Nanobody substitutions against a DUF1801 domain-containing protein

The target, a DUF1801 domain-containing protein from Actinomycetota: MDFIERLDEPQRTEIRRVHDLITTVAPDLEVEAGEKIIGYGPYHYRYASGREGDAHLIGLAPRKGSISLYVSCTKDGAYLAESYVDRLPKASIGKSCVRFKRTSDLDLAILRELIAEAARLGPPYVATP

The starting nanobody, numbered sequentially rather than by an antibody scheme: QVQLVESGGGLVQAGGSLRLSCAASGSISSFLAVGWYRQAPGKQRELVAAIYSDGDIEYADSVKGRFTLSRDNAKNTVYLQMNSLKPEDTAVYYCNVGFGRDYWGQGTQVTVSS

Predicted structure:
Amino acid sequence: MDFIERLDEPQRTEIRRVHDLITTVAPDLEVEAGEKIIGYGPYHYRYASGREGDAHLIGLAPRKGSISLYVSCTKDGAYLAESYVDRLPKASIGKSCVRFKRTSDLDLAILRELIAEAARLGPPYVATP
Amino acid sequence: QVQLVESGGGLVQAGGSLRLSCAASGSISSFLAVGWYRQAPGKQRELVAAIYSDGDIEYADSVKGRFTLSRDNAKNTVYLQMNSLKPEDTAVYYCNVGFGRDYWGQGTQVTVSS
């Protein structure tokens, strides 16, 4: 993937590792790479208010000095990622974002579990006919 | 299709200020990243500032402390306040919104004279 190959080390190796984890755990999510973020599982949402837009179930962004993993999924009215705060103690988690400096700071089995659960739950706020 | 309209560019003296605006036709709160890139003649396009869906903001080192990115979700607009402008800030500034698929504006010229 050109997005990943254009990154400087060490981020290229770190981002490739997380990308490979996502595609292994959730192989059915369509992958779209932009300038800043790799998106996984594009979907269209519509709130009850009538606001609508496009999003991705999962996003992966290399940041200066860190990596941000975005998980749009909700569970029981809350962001799924926030339920992982105690199990990913070296990550900074807020709303849909899991931010960490390097993959060696995380238990990757827990990260895998988060990705798998997001894939099973699917995108939030999807309109039904 | 998301459409982006940039405004606020122009000619300004060194030390001056400009405020760029980028209005989007769709909700920008759903994008994973919204921000500004710039390209000077003969150079590669570079990130200036981006705001991510969690509200976090990243700045290029060359603009930290001088530029401030903000967004108004109700107006679907992103602003770049550029203070203490330098001749090396001269470039075409592009609005970008991305969620794995990027949308770009046509760009607005910023020229900083000595």

All structures and binding effects here are computed estimates that only experiments could confirm.

1. What does G100->R in CDR3 do to affinity for the target? Prediction: It reduces it. The glycine forms backbone hydrogen bonds with target A33 and G34, whereas the arginine mutant has no reliable pose. So close an approach probably leaves little room for a long side chain.

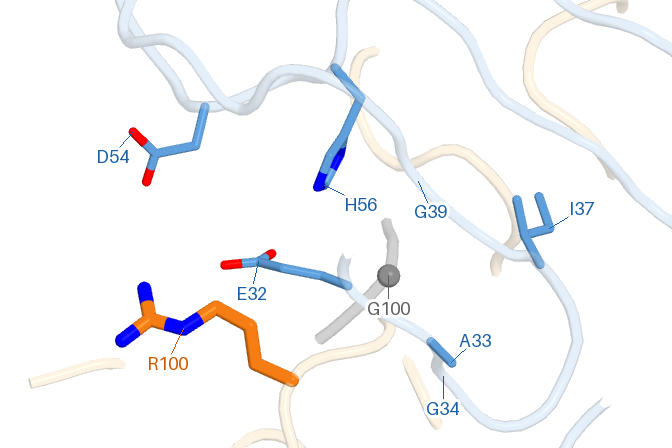
G100->R overlaid on the parent's pose near target A33 and G34, with the old side chain gray, the new one orange and target residues blue. Here and below, any dashes link polar atoms that lie close in one sampled model; a bond that most other predictions lack is treated as absent in the text.

2. With D102->Y in CDR3, would the binder hold the target more firmly? Prediction: No, far less firmly. The aspartate lies against target G34 and E35 and hydrogen-bonds to the E35 backbone. Tyrosine removes a like-charge pairing with E35, yet the mutant cannot be placed with confidence, suggesting that a compact fit matters more.

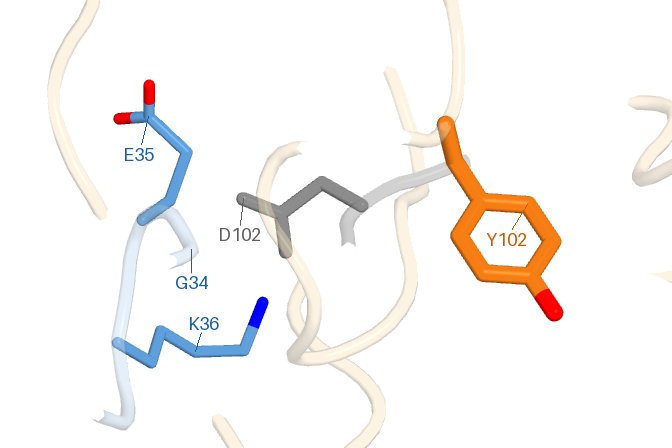
D102->Y overlaid on the parent's pose near target G34, E35 and K36.

3. Is the CDR2 mutant Y52->F going to bind worse? Prediction: No, better. The ring keeps target R63 and Y70 and trades I37 for K36. Elsewhere, CDR1 gains contacts with target E52 and D54, while binder R101 loses its salt bridge to target E32. Shedding the hydroxyl may let the ring settle more comfortably. This mutant becomes the parent sequence.

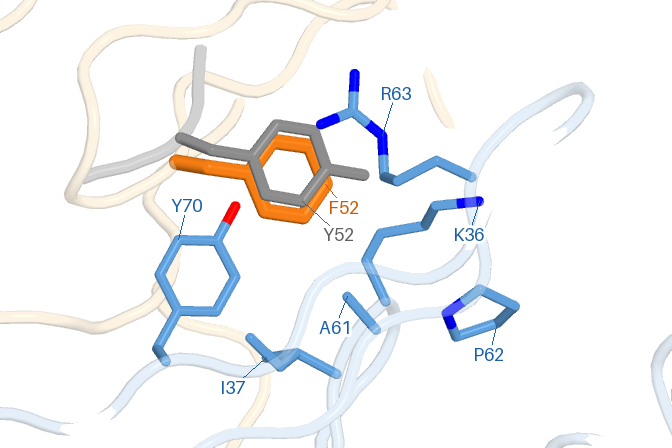
Y52->F among target K36, I37, R63 and Y70.

4. Does D56->E in CDR2 cost us anything in binding? Prediction: Yes, binding is lost to a clear degree. Aspartate forms salt bridges with target R63 and R99, but glutamate keeps only R99. The charge is unchanged, so the extra length probably misplaces the carboxylate.

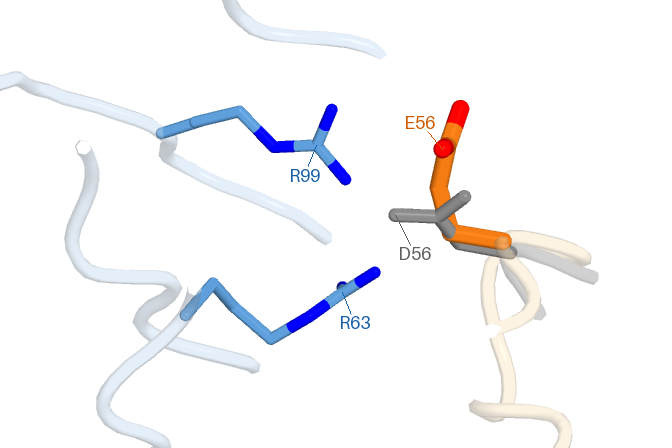
D56->E beside target R63 and R99.

5. What does L32->S in CDR1 do to binding? Prediction: It weakens binding greatly. Leucine nestles against target I37, H56, G59 and Y70, and with serine no dependable complex emerges. A small polar side chain presumably leaves this largely nonpolar patch unfilled.

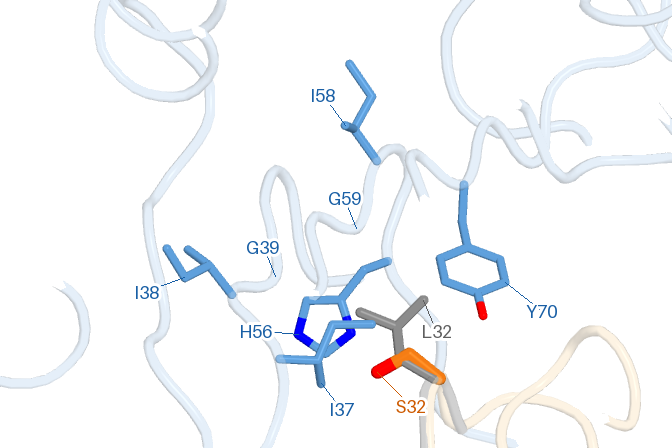
L32->S overlaid on the parent's pose near target I37, H56, G59 and Y70.

6. Is D56->Y likely to hurt the interaction? Prediction: Yes, it likely hurts it badly. The mutant's placement is uncertain, and a neutral ring cannot replace the aspartate's salt bridges to target R63 and R99. This site appears to need a short acid.

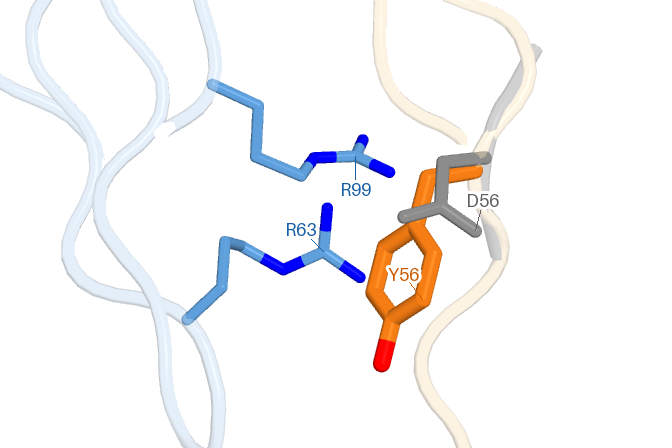
D56->Y overlaid on the parent's pose near target R63 and R99.

7. What does L32->E do to affinity? Prediction: It reduces it sharply. Glutamate is nearer leucine's size than serine is, but it too gives no trustworthy pose. Both results suggest that the patch around target I37 and Y70 prefers hydrocarbon to polar groups.

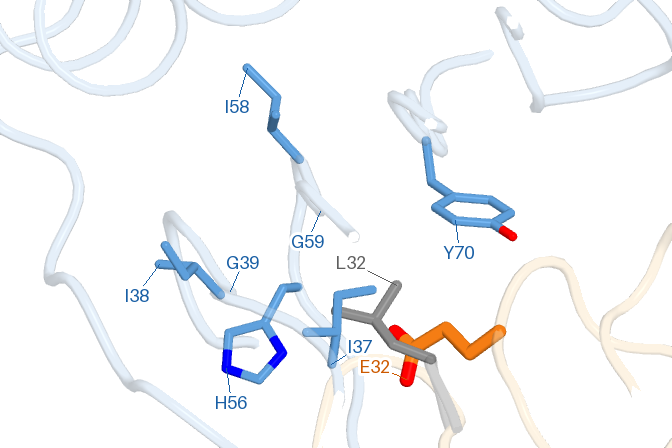
L32->E among target I37, H56, G59 and Y70.

8. With G98->F in CDR3, would the binder hold on more firmly? Prediction: Yes, much more firmly. Glycine offers a backbone hydrogen bond to target E35, whereas the new ring lies against target E32, A33, G34, I37 and H56, probably filling vacant space. Binder F99 also gains contact with target P42 and D54, though CDR1 gives up hydrogen bonds to target E52 and D54. This is the new parent sequence.

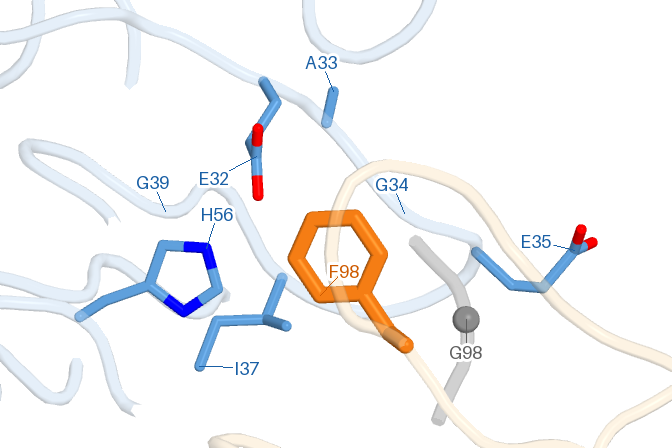
G98->F among target E32, A33, G34, I37 and H56.

9. With F98 in place, is the D56->E mutant going to bind worse? Prediction: Yes, far worse. The parent's aspartate still bridges target R63 and R99, and this time glutamate leaves no convincing pose. Side-chain length again seems to matter alongside charge.

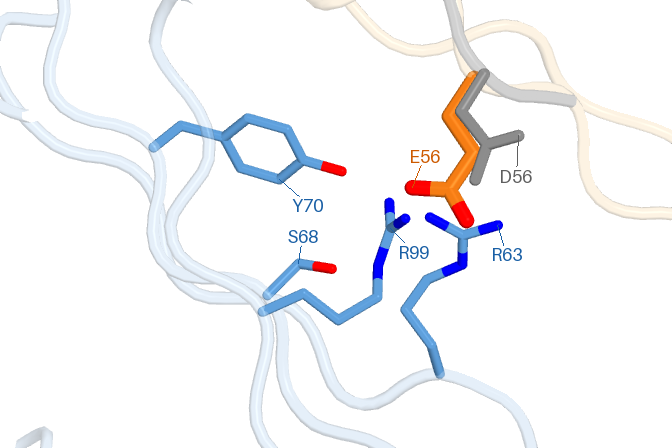
D56->E overlaid on the parent's pose near target R63 and R99.

10. Does F52->R cost us anything in binding? Prediction: Yes, much binding is lost. Phenylalanine rests against target K36, R63 and Y70, while the arginine mutant has no reliable placement. It removes the ring and puts a positive charge near positive target residues, and either could be responsible.

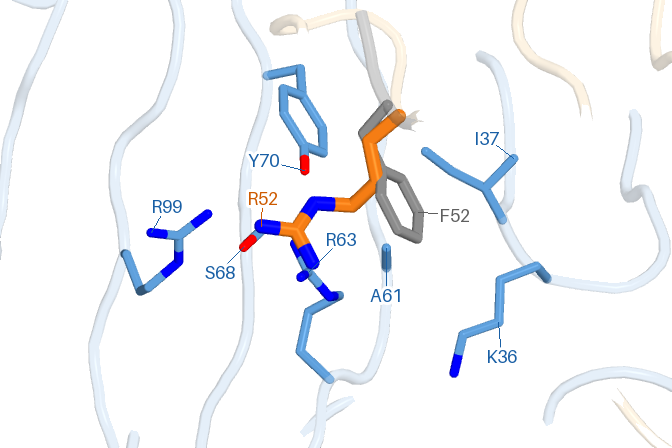
F52->R overlaid on the parent's pose near target K36, R63 and Y70.

11. What does S53->P in CDR2 do to binding? Prediction: It strengthens binding. Serine only grazes target Y70, while proline sits against both I37 and Y70, adding nonpolar surface and perhaps stiffening the loop. In CDR1, S29 takes over from S30 in hydrogen-bonding to target Y45. The substitution joins the parent sequence.

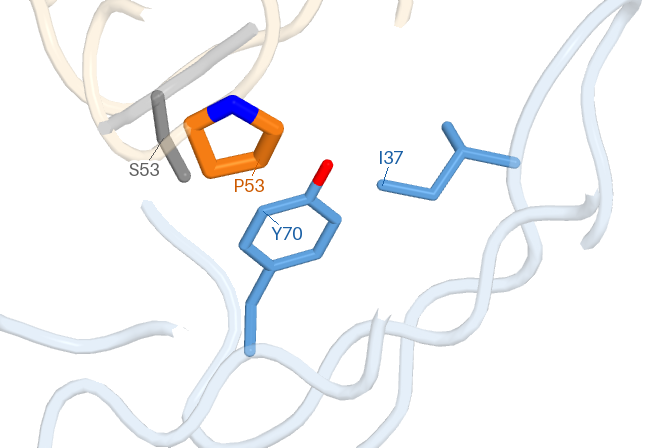
S53->P beside target I37 and Y70.

12. Is D54->W in the binder's CDR2 likely to hurt the interaction? Prediction: Yes, it likely hurts it severely. The aspartate fits against target Y70 and C97, and the tryptophan mutant cannot be positioned with confidence. The large ring may simply lack room.

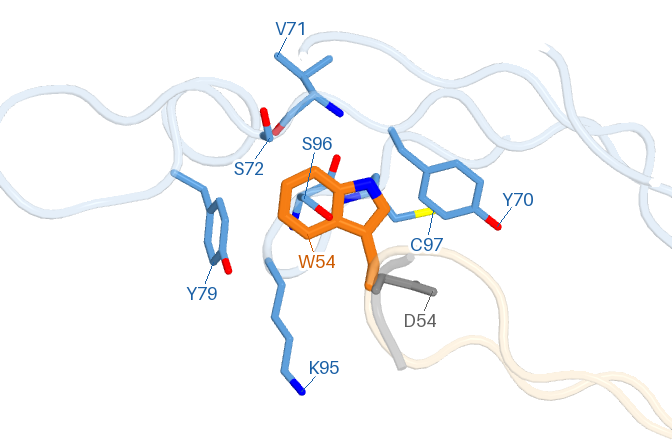
Binder D54->W overlaid on the parent's pose near target Y70, Y79 and C97.

13. What does F99->T in CDR3 do to affinity? Prediction: It reduces it greatly. Phenylalanine covers target P42, D54, A55 and H56. Threonine retains only target D54, adding a hydrogen bond to its backbone, and binder S30 replaces S29 at target Y45. The new bond apparently cannot make up for the lost ring.

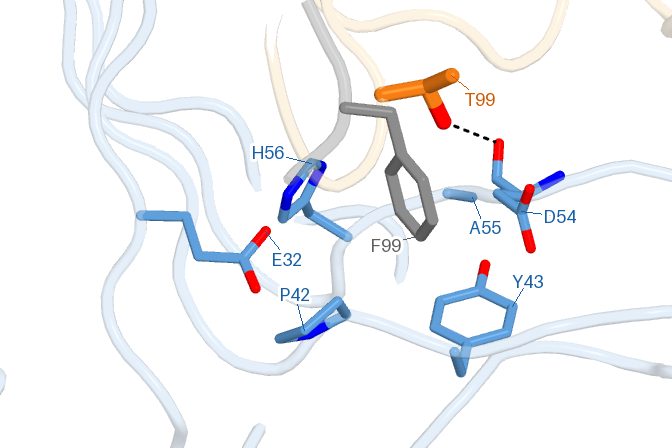
F99->T near target P42, D54, A55 and H56.

14. With E58->W in CDR2, would the binder hold on more firmly? Prediction: No, far less firmly. Glutamate touches target R63 and K64 and forms a salt bridge with R63, which tryptophan merely leans on. Binder Y59 also loses its backbone hydrogen bond to target K64, and binder D54 shifts from target Y70 and C97 to Y79. This basic patch seems to favor an acid.

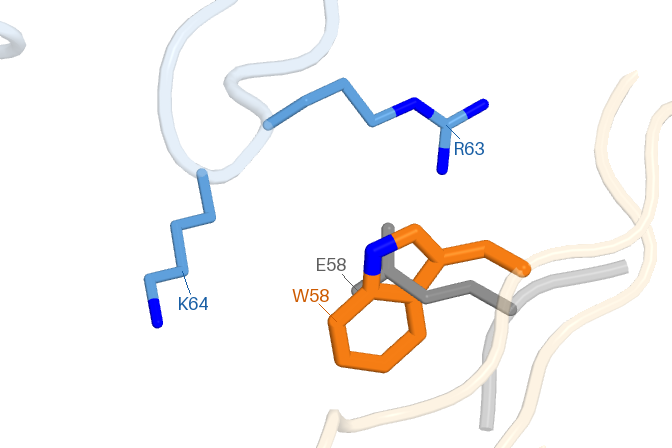
E58->W beside target R63 and K64.

15. Is the F52->D mutant going to bind worse? Prediction: Yes, much worse. The ring here contacts target K36, A61, R63 and Y70, and aspartate yields no credible pose despite the positive charges nearby. Since arginine also fares poorly, aromatic packing probably matters more than charge.

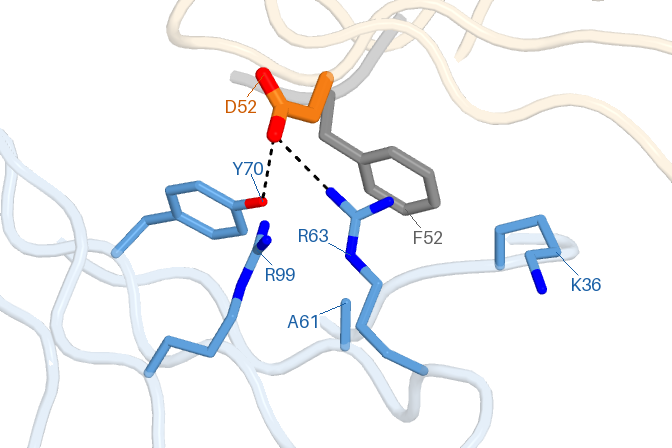
F52->D overlaid on the parent's pose near target K36, A61, R63 and Y70.

16. Does F98->Y cost us anything in binding? Prediction: Yes, a great deal is lost. Tyrosine keeps target E32, A33, G34 and H56 and adds a hydrogen bond to the E32 backbone, but loses I37. Binder L32 also leaves target D54. The hydroxyl may displace the ring, though these modest changes do not fully explain so large a drop.

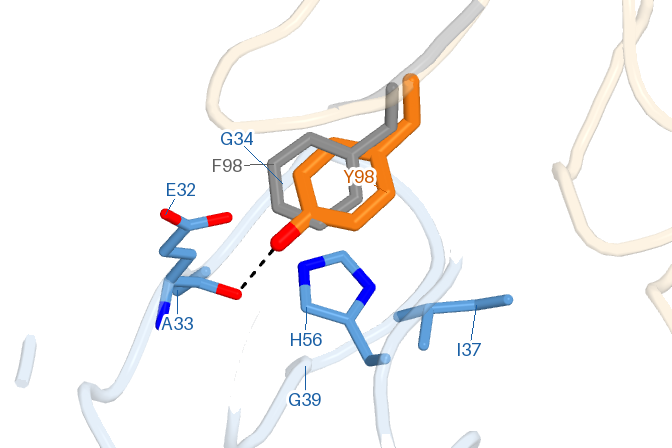
F98->Y among target E32, A33, G34, I37 and H56.

The best design carries Y52->F/S53->P/G98->F and is predicted, with a confidently modelled interface, to bind far better than the starting nanobody: QVQLVESGGGLVQAGGSLRLSCAASGSISSFLAVGWYRQAPGKQRELVAAIFPDGDIEYADSVKGRFTLSRDNAKNTVYLQMNSLKPEDTAVYYCNVFFGRDYWGQGTQVTVSS

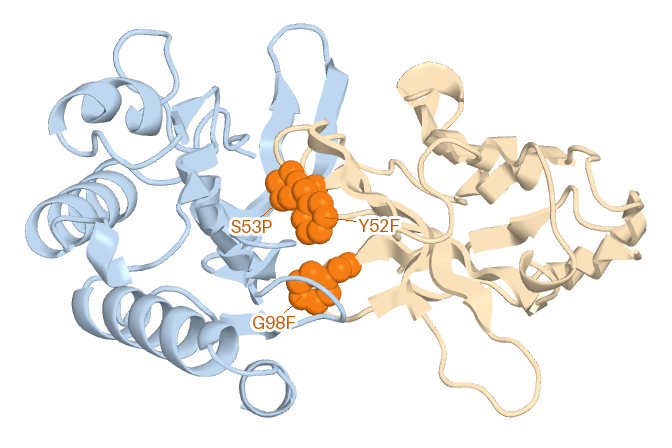
The final complex, with the target pale blue, the binder pale orange and side chains that differ from the start as orange spheres.

What does this target want from a binder? The predictions favor nonpolar packing flanked by well-placed acids. Binder F98 covers target E32 to G34, I37 and H56, and binder F99 covers target P42 and D54 to H56. Binder F52 and P53 meet the surface around target Y70. Phenylalanine is preferred to tyrosine at both 52 and 98. Leucine is preferred to polar residues at binder position 32, although those comparisons precede F98, and L32's modelled partner in the final design is target D54.

The target's basic patch favors a short aspartate at binder position 56, bridging R63 and R99, and glutamate at 58, pairing with R63. The predictions argue against bulky replacements for binder D54, G100 and D102, against either charge at 52, and against trading ring packing for a hydrogen bond at 98 or 99.